# Side-chain swaps in a minibinder against a CRP-like cAMP-binding protein

The binder covers the exposed edges of two strands in a CRP-like cAMP-binding protein from Streptomycetaceae, along with the turn between them and adjoining loops. Every structure and binding outcome here is computed, and none is measured.

Target sequence: MIMLDAGSTLITLTGQRGERALLAVRGAGDLLGELAVLDEQPRTASVIAAEACHVRIIPASEFLAFVEEHRLLAPLLRHAITRVREAETVRLELSTASVPVRLASALGRLSAAASSTASGLVVRLTQTELSQMIGASRNAVGNALRPWREAGWVTTESGGGLLIRNIGAIQSHAHTQA

Starting binder, 75 residues: MRRIYLTIAFEDGKLILIFRVVDDDREQEFRIEIPYDPSDPFSYVDVFFALEGNTLRVEVEDSRGNSEVYYFELN

Backbone model:
């Protein structure tokens, strides 16, 4: 069981042939591995950081004892249900939505988890990582981003991430393009 | 962009921290083994890690107050 205290992480799965798929971005205050603890199934997911990170590793038995002692089962189940619903949303989008809609939806989810700055919300993902997350080519992601950059709703950070200045405009524009 | 991967495993009475630092097509792996006694387990382990220049710094602190700092040089 992993609890993030600082930093952003990327959650990936590694296939038996070394394939990797970006599943999610998690921020400070998030839990990792709660499903494996609850259903007693092993997991082989990795925490990925671009910079400094602090994690707390908790043995499953200690975590379950803490949950029982503080009567946290209902909140933990709600958290797990939210994670399942996020996965179902992404799966549906892959089969039904255009690249701009998928990208805007992904940025919306990341903005909810991202740290705010005076200039907007910072998402520390590259175009390549975004393309992996939404199942599109890097070029298709770049094409979708272009009008949003031109409108000033998103800018590229010098460290290789995105600063989101207006998520609502991005989402509205993506749906009118669909 | 340089990425740090942390994979966690429990194996043969040990908590194993597997760090992979990936830069373009290059990657390096570093392992830290922390003793884990099933009859008297730690409650948690805090892990702080960061890239400091060309060095991966890892600080490990268990719930009993024991701490250790590891430095791994990147090629």
């Amino acid at each position: 069981m992993i609890m993030l205290d600082a930093g952003s992480t990327l959650i990936t799965l590694t296939g038996q042939r070394g394939e990797r798929a970006l599943l999610a971005v998690r921020g400070a205050g998030d839990l990792l591995g709660e499903l494996a603890v609850l259903d007693e199934q092993p997991r082989t997911a990795s925490v990925i950081a671009a910079e400094a990170c602090h994690v707390r590793i908790i043995p499953a038995s200690e975590f379950l004892a803490f949950v029982e002692e503080h009567r946290l089962l209902a909140p933990l189940l709600r958290h797990a249900i939210t994670r399942v619903r996020e996965a179902e949303t992404v799966r549906l989008e892959l089969s039904t939505a255009s690249v701009p809609v998928r990208l805007a939806s992904a940025l919306g989810r990341l903005s909810a988890a991202a740290s705010s700055t005076a200039s907007g919300l910072v998402v520390r993902l590259t175009q390549t990582e975004l393309s992996q997350m939404i199942g599109a080519s890097r070029n298709a992601v770049g094409n979708a981003l272009r009008p949003w950059r031109e409108a000033g709703w998103v800018t590229t950070e010098s460290g290789g991430g995105l600063l989101i200045r207006n998520i609502g405009a991005i989402q509205s524009h993506a749906h009118t393009q669909a | 962009m340089r990425r740090i991967y942390l994979t966690i495993a429990f194996e043969d009475g040990k908590l194993i921290l597997i760090f992979r630092v990936v830069d373009d097509d290059r990657e390096q792996e570093f392992r830290i083994e922390i003793p884990y006694d099933p009859s008297d387990p730690f409650s948690y382990v805090d892990v702080f890690f960061a890239l400091e220049g060309n060095t991966l710094r890892v600080e490990v602190e268990d719930s009993r107050g024991n701490s250790e700092v590891y430095y791994f040089e990147l090629n």

The binder's first strand makes backbone hydrogen bonds with target V47 and A49, and its fourth with target C53, V55 and I57. Each step applies swaps to the template, the best binder so far.

## R3F, F42L, S43T and F49D

If R3F, F42L, S43T and F49D are made, the binder is predicted to bind far worse. No reliable complex emerges, so the new contacts are unknown. Binder R3 had formed a salt bridge with target E129, and binder F49 had rested on target A49 and C53. Removing the bridge and putting charge on a nonpolar patch are both plausible costs.

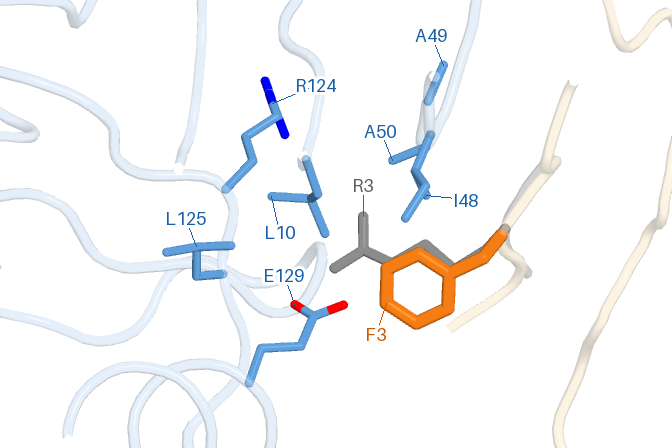
R3F laid onto the starting pose near target I48, A50 and E129, with the old side chain gray, the new orange and target residues blue. These views use one predicted model apiece and draw its polar contacts as dashes; the description keeps to bonds found in a majority of the models.

## I8P and D46R

Under I8P and D46R, predicted affinity goes up, and this variant becomes the template. Proline keeps the first strand's contacts with target I2 and I57. On the fourth strand, arginine gives up a hydrogen bond to target H54 and a salt bridge to target R56, lying against R56 despite their like charges. Binder M1 and R3 gain packing, but the contacts do not readily explain the improvement.

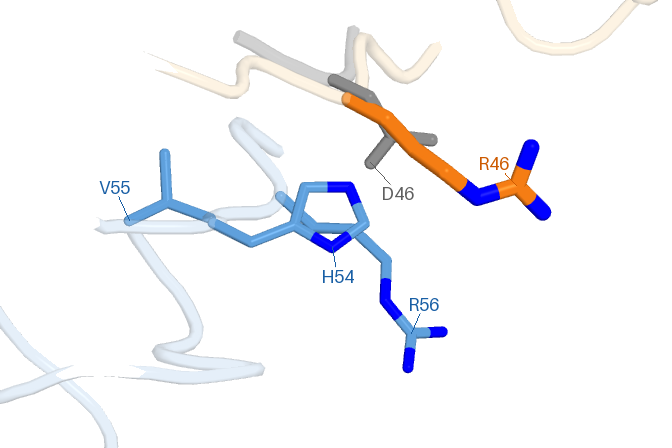
D46R beside target H54, V55 and R56.

## R3I, I4P, R20Q and R46E

Modelled binding after R3I, I4P, R20Q and R46E deteriorates sharply, leaving no dependable pose. Isoleucine cannot reproduce binder R3's bonds to target E129 and the R124 backbone. Proline lacks an amide hydrogen and may disrupt position 4's pairing with target A49. Any relief of repulsion near target R20 and R56 does not compensate.

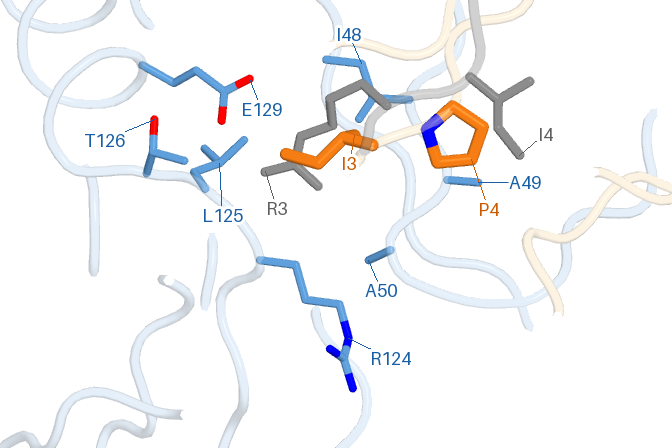
R3I and I4P near target I48, A49, R124 and E129.

## M1H, I34V, V45I and R46D

If M1H, I34V, V45I and R46D are made, the binder is expected to bind worse. The terminal histidine gains a hydrogen bond to the target G159 backbone but loses methionine's packing on target A50 and R124. Position 34 stays off the interface, and 45 keeps its backbone bond. Aspartate recovers its bonds to target H54 and R56, so these alone do not ensure a better design.

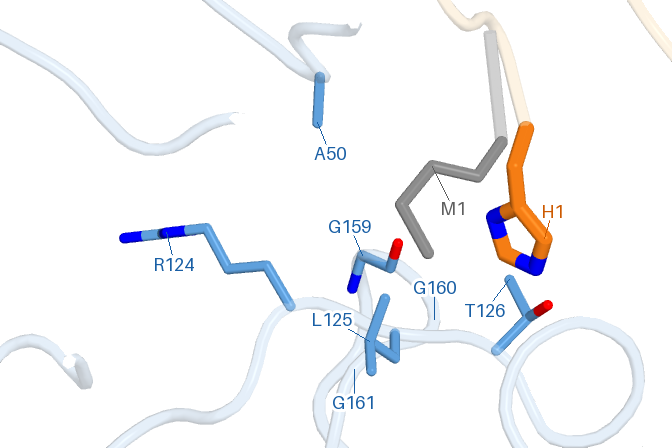
M1H among target A50, R124, T126, G159 and G160.

## F42Y and F72L

Under F42Y and F72L, computed affinity holds steady, and the template stays. Neither loop position 42 nor strand position 72 touches the target consistently before or after, which probably explains the indifference.

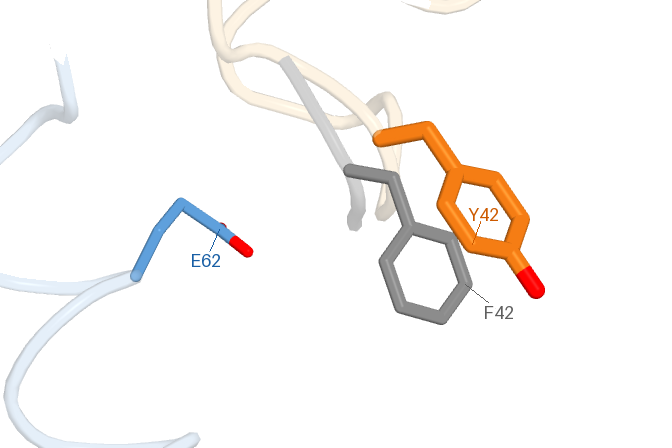
F42Y near target E62.

## D40L and R46Q

Predicted binding after D40L and R46Q remains comparable, leaving the template unchanged. Loop position 40 only grazes target E62 either way. Glutamine keeps the packing on target R56, sheds the like charge and hydrogen-bonds to target H54, suggesting that position 46 need not be positive.

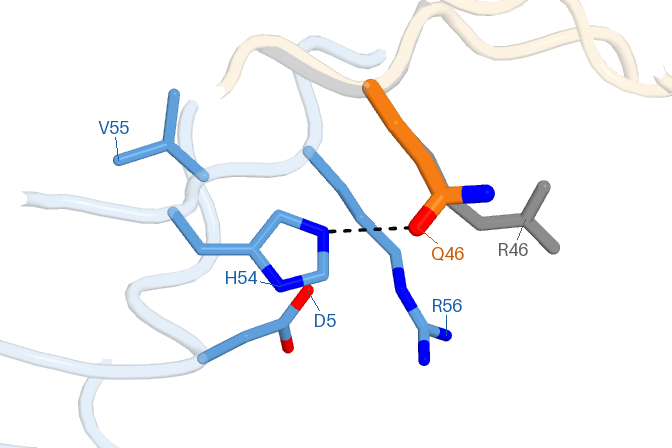
R46Q beside target H54 and R56.

## P38Y, D40I, V45I and F48W

If P38Y, D40I, V45I and F48W are made, the binder is predicted to bind better, and all four enter the template. Tyrosine reaches target P59 and E62, where proline made no lasting contact. Nearby, binder F42 now meets helix residues E62, A65 and F66 of the target. Tryptophan keeps phenylalanine's contact with target H54 but not A52, while positions 40 and 45 interact as before. Wider coverage of the helix is a likely reason, though no swap is isolated.

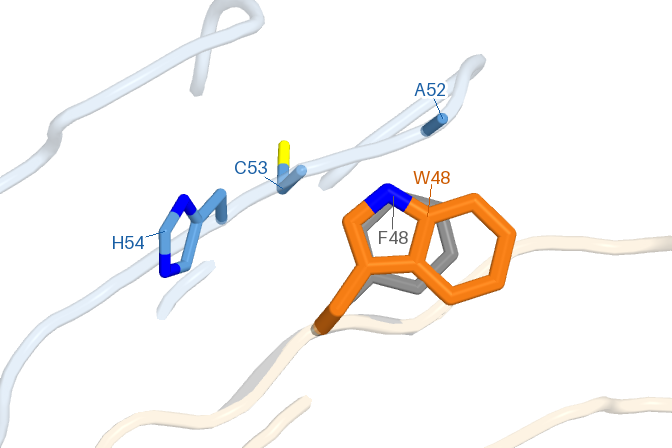
F48W beside target A52, C53 and H54.

## L15W, F42R, S43I and V47F

Under L15W, F42R, S43I and V47F, modelled affinity goes down steeply. Arginine forms a salt bridge with target E69 but abandons the ring's packing on target A65 and F66. Position 43 remains peripheral. The larger side chains at 15 and 47 both touch target I57, while binder P8 and F10 lose it. Lost nonpolar packing and crowding may both contribute.

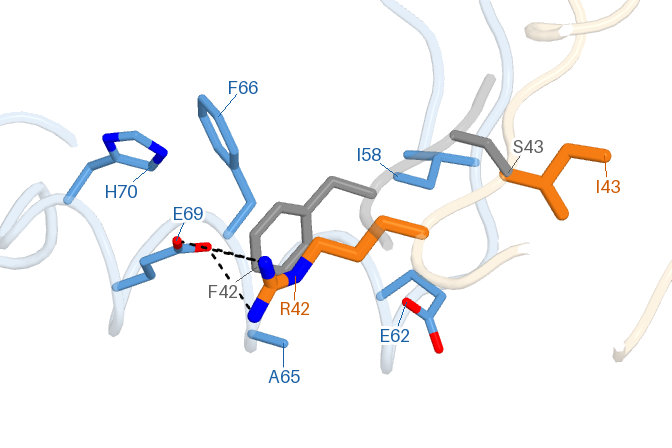
F42R and S43I near target E62, A65, F66 and E69.

## R3K and Y36V

Computed binding after R3K and Y36V deteriorates. Lysine preserves the salt bridge to target E129 but loses the packing on target L10 and the hydrogen bond to the target R124 backbone, perhaps because these need arginine's longer, branched tip. In the loop, the smaller valine no longer reaches target P59. Either loss could be responsible.

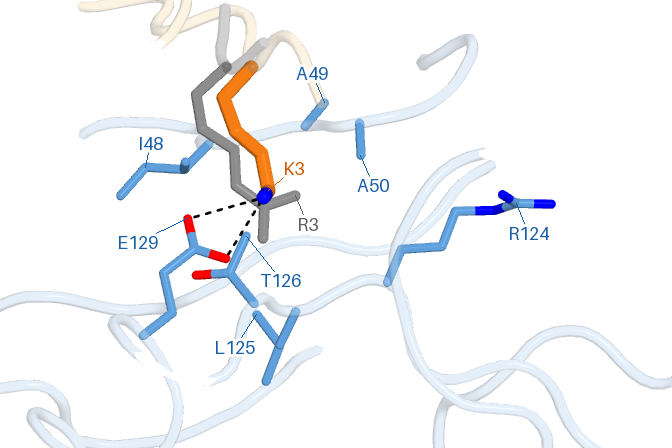
R3K near target I48, A50, R124 and E129.

## I4L, T7I, P8F and A50W

If I4L, T7I, P8F and A50W are made, the binder is expected to bind about equally well, and the template stands. Leucine keeps the backbone bond to target A49. Phenylalanine adds contact with target M1, and tryptophan spreads over the target's A49–A52 turn. Isoleucine, however, loses threonine's hydrogen bond to target S46 and its packing on target T44, so gains and losses may cancel.

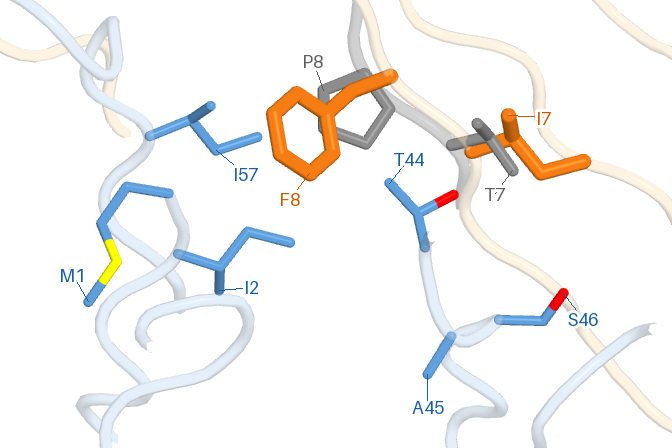
P8F and T7I near target M1, I2, T44, S46 and I57.

## L6Q, F10L, R46I and V47L

Under L6Q, F10L, R46I and V47L, predicted affinity goes down sharply. Positions 6 and 47 keep their backbone bonds, but leucine at 10 loses the ring's hold on target I57, I58 and P59. Isoleucine at 46 scarcely reaches target R56, and binder L15 leaves target I57. Strand pairing seems insufficient without the surrounding packing.

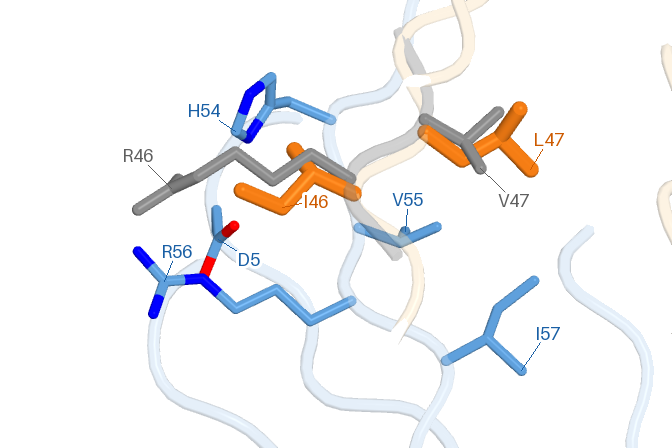
V47L and R46I beside target H54, V55, R56 and I57.

## L17V and F49L

Modelled binding after L17V and F49L deteriorates. Leucine at 49 retains target C53 but loses the ring's contacts with target V47 and A49. Since binder L17 had only brushed target I57, the smaller side chain at 49 is the likelier cause.

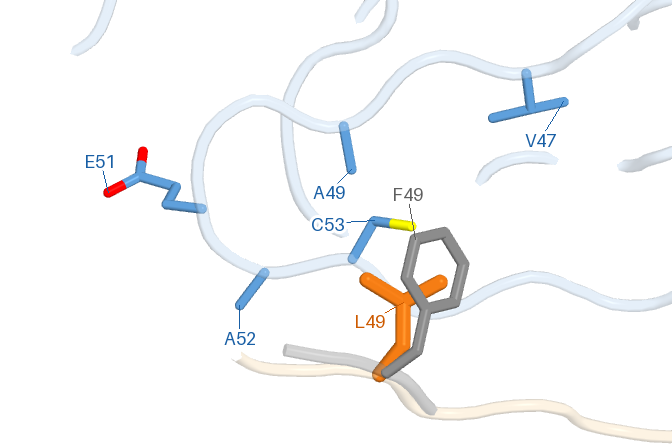
F49L near target V47, A49 and C53.

## K14Y and D25G

If K14Y and D25G are made, the binder is predicted to bind about equally well, and neither is kept. Strand position 14 and loop position 25 lack persistent target contacts in both designs, consistent with their tolerance of different chemistry.

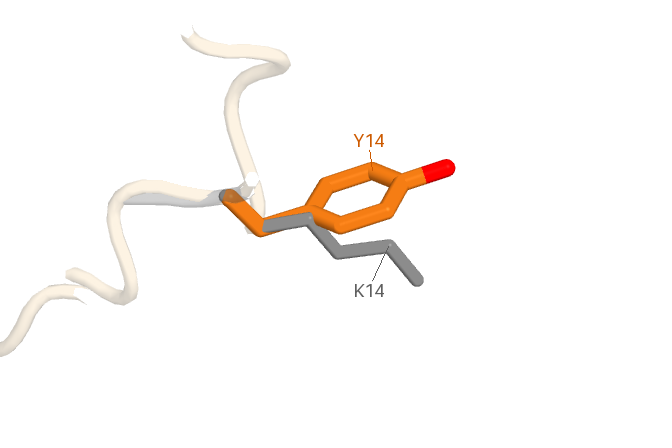
K14Y, with no target residue close enough to be drawn.

## Y44D and I45T

Under Y44D and I45T, computed affinity holds steady, and the template is retained. Aspartate keeps the loop's packing on target R56 and adds a salt bridge, without evident net benefit. Threonine preserves the bond to target I57, as expected of a main-chain interaction.

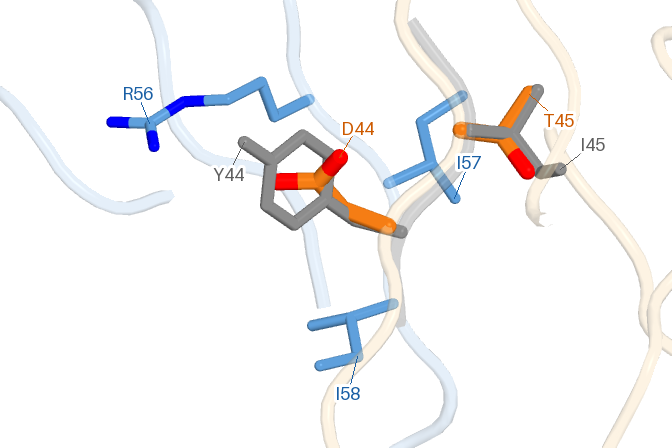
Y44D and I45T beside target R56, I57 and I58.

## T7D, F42Y, S43A and L51P

Predicted binding after T7D, F42Y, S43A and L51P improves, making this the template. Aspartate keeps the hydrogen bond to target S46 but loses the packing on target T44. Position 43 stays marginal, and proline newly touches target E51. Tyrosine retains the ring's helix contacts and adds a hydrogen bond to target E69. F42Y accompanied no gain earlier, when it lay off the target, so any benefit may depend on the loop's placement.

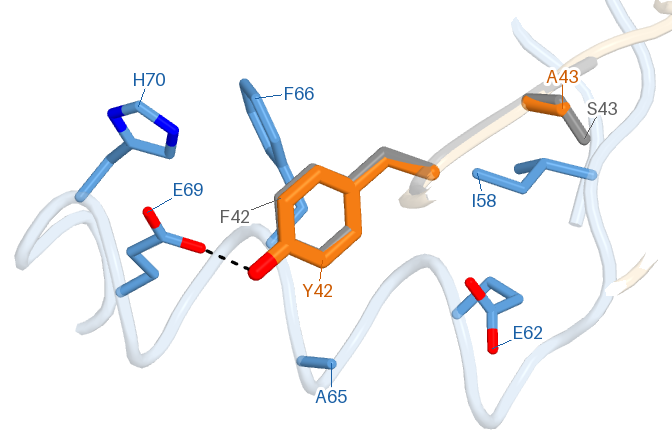
F42Y and S43A near target E62, A65, F66 and E69.

## The resulting binder

The best design carries T7D, P38Y, D40I, F42Y, S43A, V45I, D46R, F48W, L51P and I8P. It is predicted to bind far better than the starting binder, with a confidently modelled interface.

Final binder: MRRIYLDPAFEDGKLILIFRVVDDDREQEFRIEIPYDYSIPYAYIRVWFAPEGNTLRVEVEDSRGNSEVYYFELN

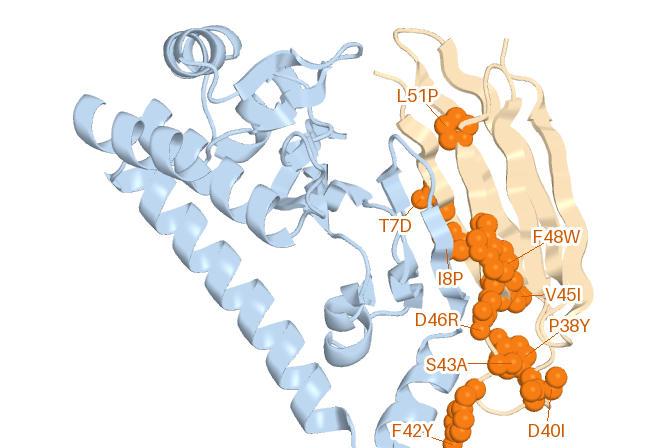
The whole final complex, with the target pale blue, the binder pale orange and side chains that differ from the start as orange spheres.

## What the target wants

Because swaps came in groups, individual preferences are inferences. The predictions favor backbone pairing through binder positions 4, 6, 45, 47 and 49, supported by aromatic packing: F10 on target I57–P59, Y36 and Y38 on target P59, and F49 on target A49 and C53. Position 42 suits a ring against target A65 and F66, with tyrosine also bonding to target E69. Arginine at 3 engages both target E129 and the R124 backbone, methionine suits position 1, and a small hydrogen-bonding residue at 7 complements target S46.

The predictions disfavor replacing R3, shrinking the rings at 10, 36 or 49, placing proline at 4, and adding bulk at 15 and 47. They also give little reason to chase salt bridges to target R56 or E69, especially at the expense of nonpolar packing.